Side-chain replacements in a nanobody against RQC P-site tRNA stabilizing factor

The target, RQC P-site tRNA stabilizing factor: MRLDKYLKVSRIIKRRPVAKEVADKGRIKVNGVLAKSSTDLKINDQVEIRFGNKILTVRVLEMKDSTKKEDATKMYDIIKETRVESNEEA

The starting nanobody (VHH): QVQLQESGGGLVQAGGSLRLSCAASGNTLSISNVGWYRQAPGKEREFVAAINFFDNTDYADSVKGRFTISRDNAKNTVYLQMNSLKPEDTAVYYCASGNNKYWGQGTQVTVSS

Co-folded model of the target and the binder:
């Protein structure tokens, strides 16, 4: 599954165009390597997402294309959550 | 380990309001991905509302426009403001954190007609 689609379906990022922009601006690493919105994910990949002053690291558990909210929570496990030093405006 | 404690439940008449609180202790990021779920007797637990680490909110269709989820990082607490309550909102309400990894014990909400 493409990275940008995965972020949207898992509801980590609400809108796919935003997920694409975040990835293509170098804000996402897959297994420690900078990723593009088109990067294909595999089960057990570690995905680090920087959005504003927040960094979320997850492990990919499932990649089902589901619209159910309950299924979105099953798609990843949260490894790490970090706030960077300064609060950034939204 | 993260510990979650719900509060603010009780008995209220239909059309009334309640505010639930989910206070977290333990890891500093325990309120980052918080969801509210509810379970009525004889039914499966169902999704109510969520706020994620990036401040995106989501609501079940049955509660949109009536319920509002919010987060206070300074108090390490997530709130569920419940307005225009209906008897069908009667349930035990649970908060869950860490993408449903940690669960509270639940708080009873009872809405009388």
């Amino acid at each position: 599954m493409r990275l940008d689609k995965y972020l949207k379906v898992s509801r980590i990022i609400k809108r796919r165009p935003v997920a694409k922009e975040v990835a293509d601006k170098g804000r996402i690493k897959v297994n420690g390597v900078l990723a593009k919105s088109s990067t294909d994910l595999k089960i057990n990949d570690q995905v680090e997402i920087r959005f504003g002053n927040k960094i979320l690291t997850v492990r990919v558990l499932e990649m089902k294309d589901s619209t159910k909210k309950e299924d979105a929570t099953k798609m990843y496990d949260i490894i790490k959550e970090t706030r960077v030093e300064s609060n950034e405006e939204a | 380990q993260v510990q979650l404690q719900e509060s603010g439940g009780g008995l209220v008449q239909a059309g009334g309001s309640l505010r639930l609180s989910c206070a977290a202790s333990g890891n500093t990021l325990s309120i980052s991905n918080v969801g509210w779920y509810r379970q009525a007797p004889g039914k499966e637990r169902e999704f109510v509302a969520a706020i994620n680490f990036f401040d995106n909110t989501d609501y079940a269709d049955s509660v949109k426009g009536r319920f509002t989820i919010s987060r206070d990082n300074a108090k390490n607490t997530v709130y569920l403001q419940m307005n225009s309550l209906k008897p069908e909102d009667t349930a035990v309400y649970y908060c869950a954190s860490g993408n449903n990894k940690y669960w509270g014990q639940g708080t009873q909400v009872t809405v009388s007609s």

The target site combines hydrophobic and aromatic strand residues (I49, F51, L56, Y76, I78) with a loop running from R11 to K14, charged strand residues (K54, E81, R83) and helical K69 and T73. Numbering is sequential along each chain and follows no antibody scheme.

All structures and binding effects here are computed, and confirming them would take experiments. Each step alters the incumbent, the best design so far, which at first is the starting nanobody.

1. What does N52→L + D58→H do in CDR2? Predicted binding is far weaker, and the pair is dropped. In the incumbent, binder N52 hydrogen-bonds to the backbone of target R11 and I12, while binder D58 forms a salt bridge with that same arginine. The variant has no reliable placement on the target. Leucine's side chain cannot hydrogen-bond and histidine lacks the negative charge, so either replacement could be responsible.

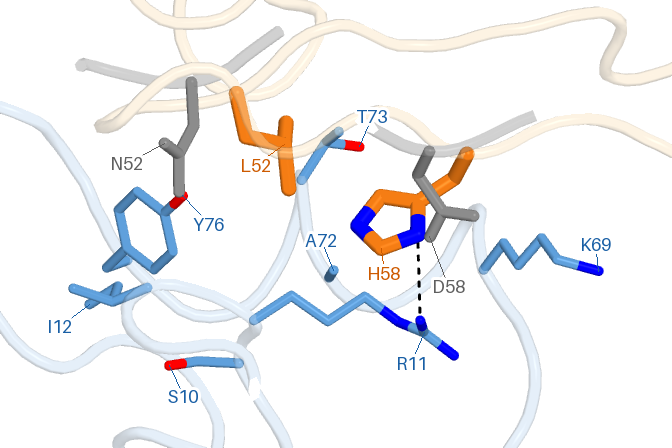
N52→L + D58→H near target R11, I12 and K69, with old side chains gray, new ones orange and target residues blue. Here and below, any dashes link polar atoms that lie close in one sampled model; some don't hold up in repeat predictions, and the text doesn't count them.

2. How does the nanobody fare with F53→V + N99→P? The modelled interface deteriorates sharply, so the incumbent stays. F53 in CDR2 rests against target K54, L56 and E81, and its backbone hydrogen-bonds to that lysine. N99 in CDR3 bonds to the backbone of target T73 and Y76. The variant's position is uncertain, but valine offers less packing surface and proline removes hydrogen-bonding groups while constraining the loop. Both may contribute.

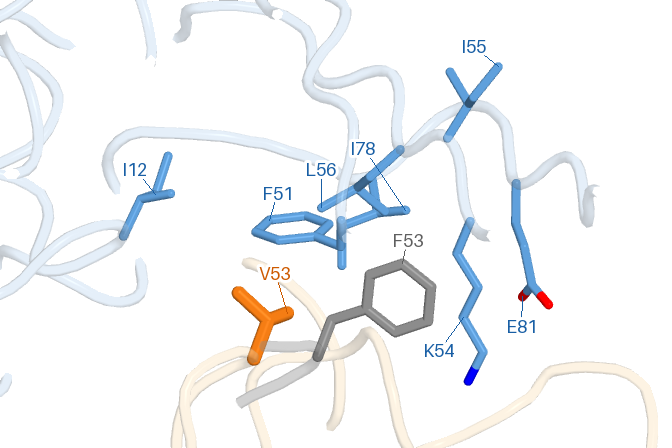
F53→V beside target K54, L56 and E81.

3. Does L29→Y in CDR1 make a difference? Predicted binding is essentially unchanged, and leucine is retained. Binder L29 lies against target E81, whereas tyrosine finds no lasting partner. The leucine contact therefore seems to be worth little, as might be expected of a hydrocarbon beside a charged residue.

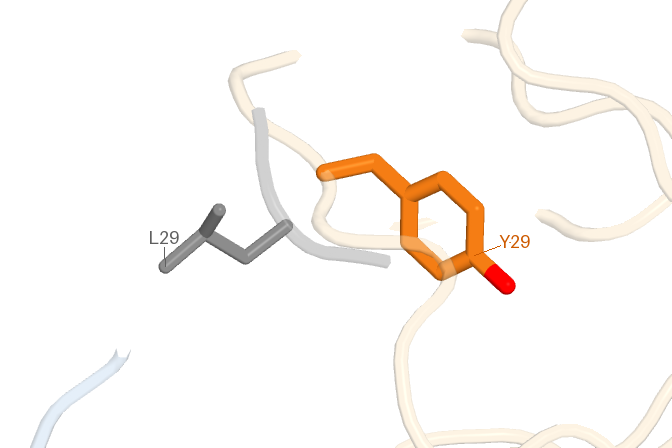
L29→Y, with the old binder laid onto the new pose and no target residue close enough to draw.

4. What about L29→I at the same position? This is about as good a predicted binder as the incumbent, which remains in place. Isoleucine keeps leucine's size but branches nearer the backbone, and it too gives up steady contact with target E81. Again, that contact appears dispensable.

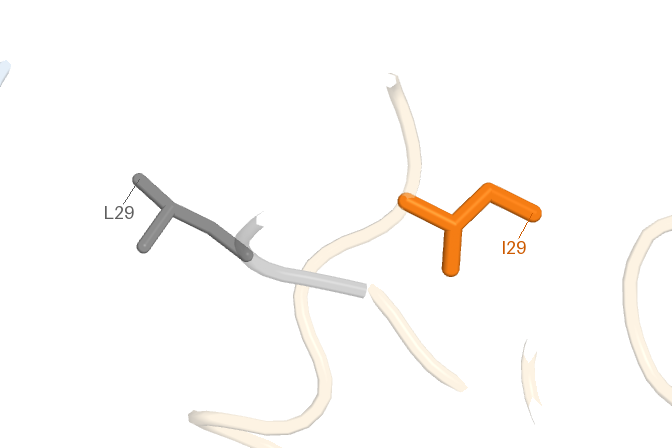
L29→I, with the old binder overlaid on the new pose and no target residue within drawing range.

5. What follows from F54→L in CDR2? It is predicted to weaken binding greatly and is discarded. Binder F54 nestles among target I12, I49, F51, K54 and L56, a largely hydrophobic cluster. With leucine, no dependable binding arrangement emerges. Hydrophobicity alone is apparently insufficient here, and the cluster probably needs the size and flat face of the ring.

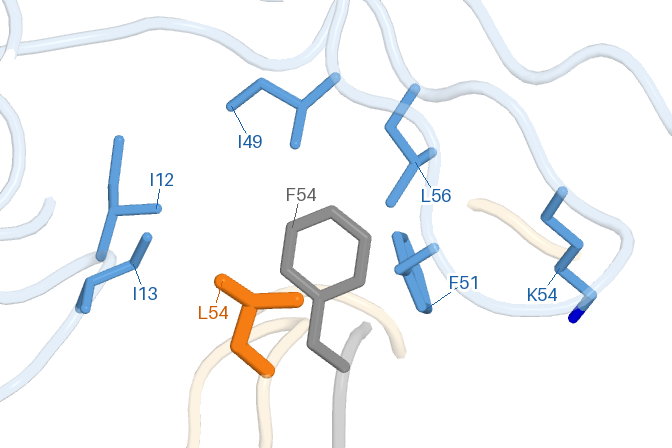
F54→L among target I12, I49, F51, K54 and L56.

6. How does S32→D + N100→V compare with the incumbent? Predicted binding is reduced, and neither replacement is kept. S32 in CDR1 hydrogen-bonds to target E81, while aspartate puts a negative charge beside that glutamate. In CDR3, valine still touches target T73 but loses the hydrogen bond made by N100. Repulsion and the missing bonds are plausible causes that this step cannot separate.

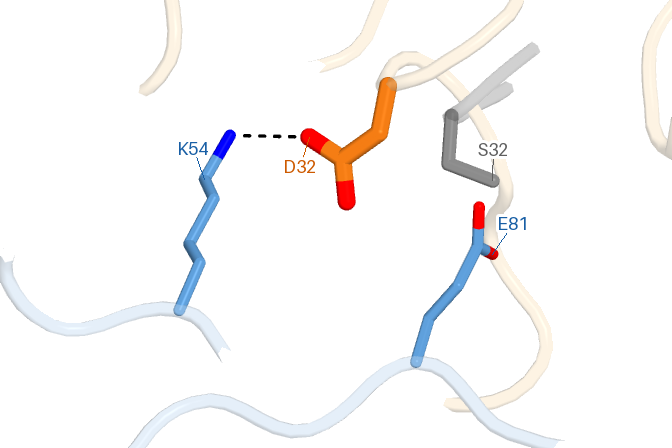
S32→D near target K54 and E81.

7. What happens with F53→A alone? The result is a poorer predicted binder, so phenylalanine stays. Alanine removes the ring that lies against target K54, L56 and E81, and the variant cannot be placed with confidence. Since alanine could in principle keep the backbone hydrogen bond, the loss suggests that the side-chain packing matters in its own right.

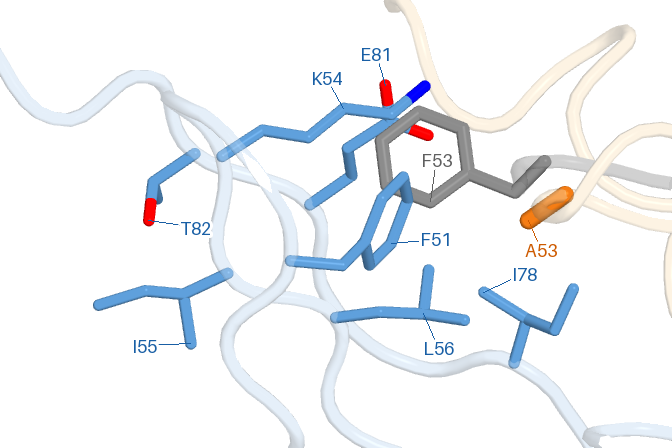
F53→A alongside target K54, L56 and E81.

8. Where does D58→I lead? The modelled interface deteriorates, and the incumbent stands. The salt bridge to target R11 gives way to packing against target R11 and K69. Binder Y59 gains a backbone hydrogen bond to that lysine and binder D61 a salt bridge with it, but binder N99 loses its packing against target T73 and Y76. The gains apparently fail to cover the losses, suggesting that this basic patch prefers an acidic partner.

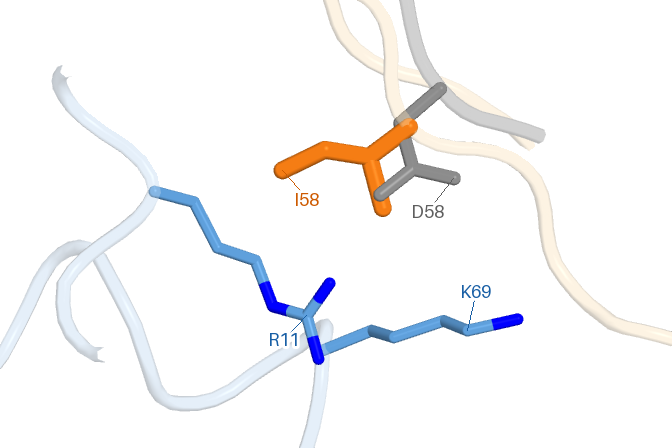
D58→I with target R11 and K69.

9. What is the effect of L29→R + F53→V? Predicted binding is much weaker, and the pair is set aside. Both original residues touch target E81, which arginine could in principle attract, but no trustworthy complex is obtained to show this. Losing the binder's F53 ring is a likely cause, given step 7, although the arginine's share is unknown.

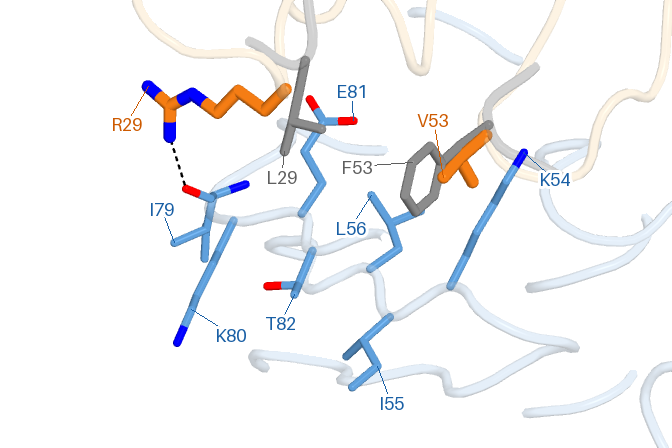
L29→R + F53→V near target K54, L56 and E81.

10. Does K101→H in CDR3 alter the picture? Predicted binding stays about the same, so lysine remains. Binder K101 only grazes target D77, whereas histidine hydrogen-bonds to it. The added bond brings no clear benefit, perhaps because polar groups at the edge of an interface can bond to water just as readily.

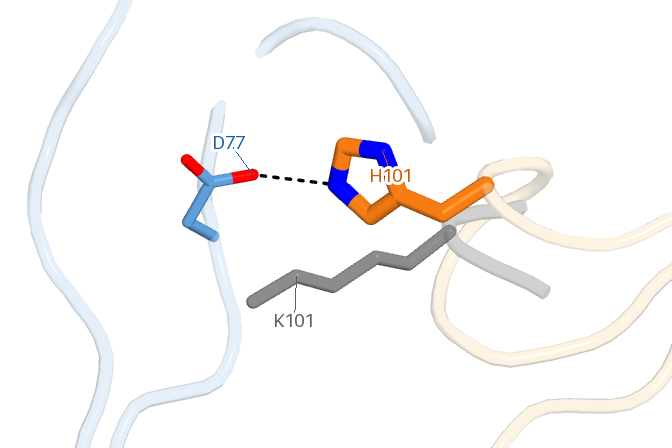
K101→H beside target D77.

11. What comes of L29→N + N33→M in CDR1? Predicted binding is improved, and this design becomes the incumbent. Where leucine simply leaned on target E81, binder N29 also hydrogen-bonds to its backbone and to target R83. Methionine at binder position 33 gives up a hydrogen bond to target Y76, but keeps contact with target I78 and reaches target L56. Each new side chain seems better matched to its surroundings, one polar and one hydrophobic, though neither can take sole credit.

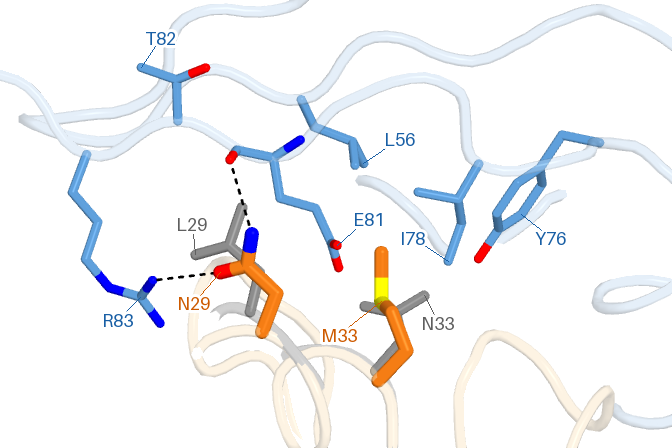
L29→N + N33→M with target L56, Y76, I78, E81 and R83.

12. How does the new incumbent respond to D58→A + G98→L? Predicted binding is greatly reduced, and both replacements are rejected. Binder D58 now forms salt bridges with target R11 and K69, while G98 in CDR3 just brushes target I78. The variant settles into no convincing orientation. Alanine cannot supply the charge pairing, and leucine may crowd the interface or restrict a flexible loop, but their separate effects are unresolved.

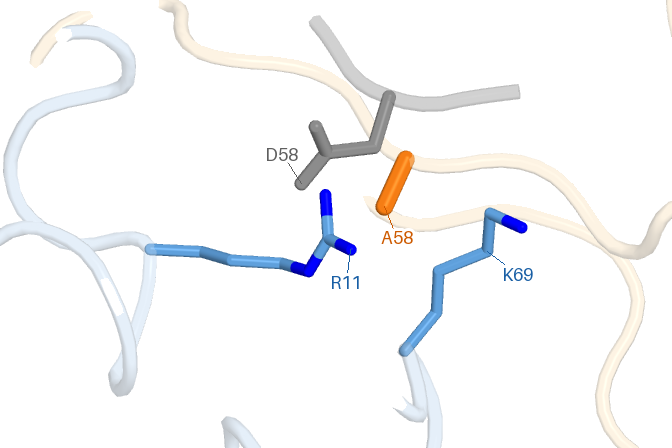
D58→A near target R11 and K69.

13. What does M33→A do? It is predicted to weaken binding, so methionine is kept. Packing against target L56 and I78 disappears, leaving alanine with only a glancing contact to target E81. Binder N29 also loses its packing on that glutamate and its bond to the glutamate's backbone. A larger side chain at position 33 may thus both cover hydrophobic surface and help position the rest of CDR1.

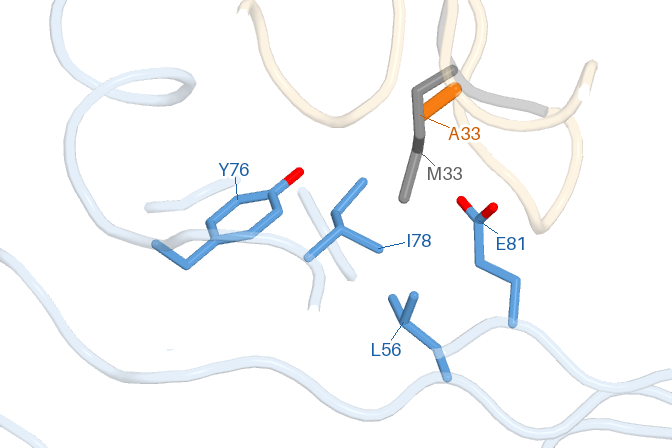
M33→A with target L56, Y76, I78 and E81.

14. How does F53→D turn out? It gives a far poorer predicted binder and is not carried forward. In this incumbent, F53 contacts target K54, I55 and L56 as well as target E81, T82 and R83. With aspartate, the binding geometry is in doubt. A small charged group probably cannot replace such broad packing, and target E81 may also repel it.

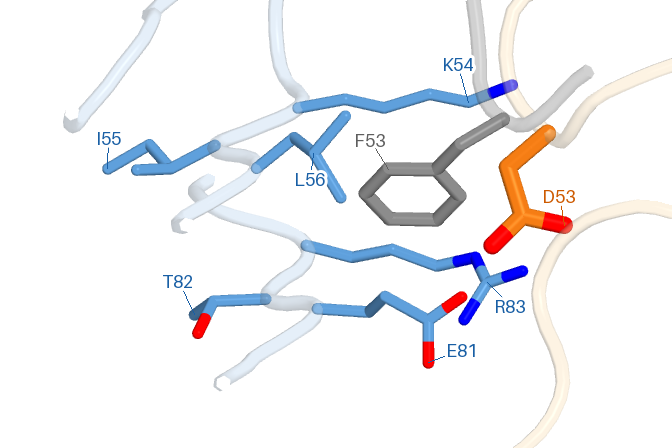
F53→D near target K54, L56, E81 and R83, with the variant laid onto the earlier design's pose.

15. What results from D55→Y in CDR2? The modelled interface deteriorates severely, leaving the incumbent in place. Binder D55 forms a salt bridge with target K54, and the tyrosine variant yields no well-defined complex. The acid may be especially useful because the binder's framework R71 puts a positive charge near the same lysine, although tyrosine's bulk could also interfere.

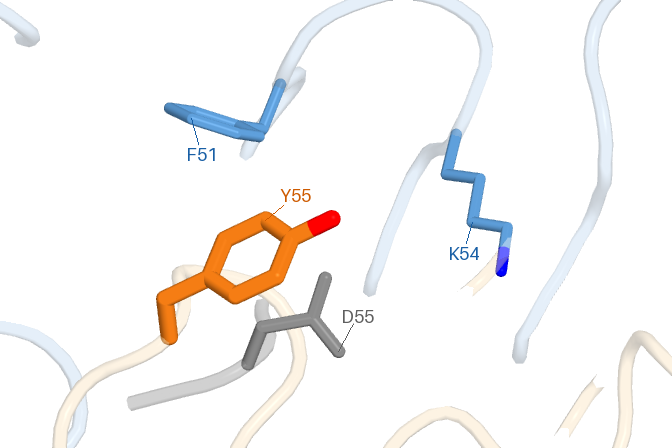
D55→Y beside target F51 and K54.

16. What happens with M33→F? Predicted binding is far stronger, and the variant takes over as incumbent. Phenylalanine keeps methionine's contacts with target L56 and I78 and adds target Y76. Elsewhere, binder S32 gains packing against target E81, the backbone of binder T57 hydrogen-bonds to target K14, and binder N99 adds a hydrogen bond to target Y76. Binder F53 loses its packing against target I55. The rigid ring plausibly fills the hydrophobic patch more completely and helps seat the neighbouring loops.

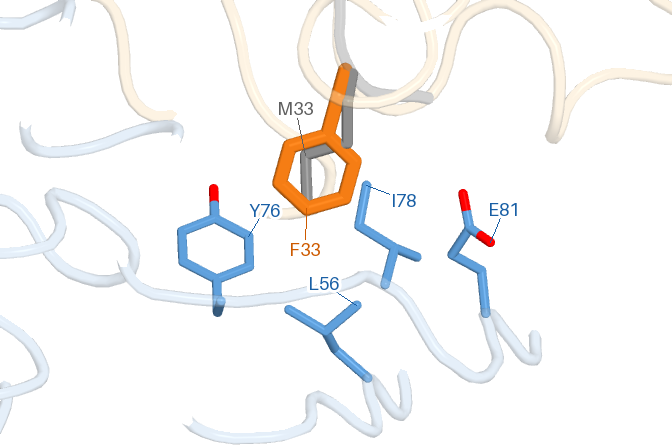
M33→F among target L56, Y76, I78 and E81.

The best design overall, a far better predicted binder than the start, carries L29→N + N33→F: QVQLQESGGGLVQAGGSLRLSCAASGNTNSISFVGWYRQAPGKEREFVAAINFFDNTDYADSVKGRFTISRDNAKNTVYLQMNSLKPEDTAVYYCASGNNKYWGQGTQVTVSS

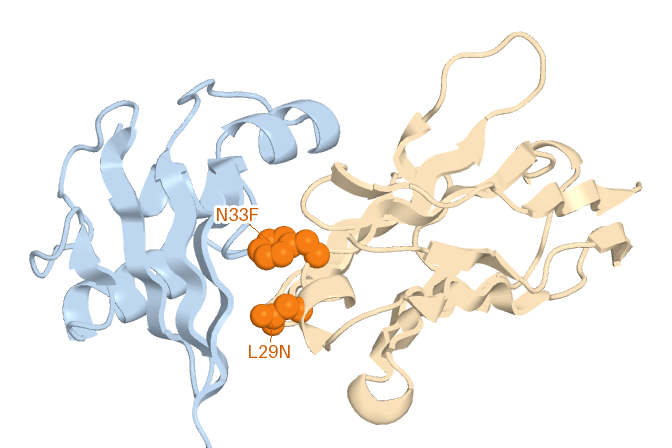
The whole final complex, with the target pale blue, the binder pale orange and side chains that differ from the start as orange spheres.

Against this target, the predictions favor an aromatic core at binder positions 33, 53 and 54. All touch target L56, with F33 extending to target Y76 and I78, F53 to target E81 and R83, and F54 to target I12, I49 and F51. At position 33, phenylalanine outperforms methionine, which outperforms alanine.

Around that core, they favor acids at binder positions 55 and 58, the first facing target K54 and the second target R11 and K69. Small, neutral hydrogen-bonding side chains at binder positions 29, 32, 52 and 99 complete the main contacts, although the case for each rests on paired replacements. The changes to avoid are shrinking the aromatic residues, removing either acid and, more tentatively, placing a negative charge beside target E81.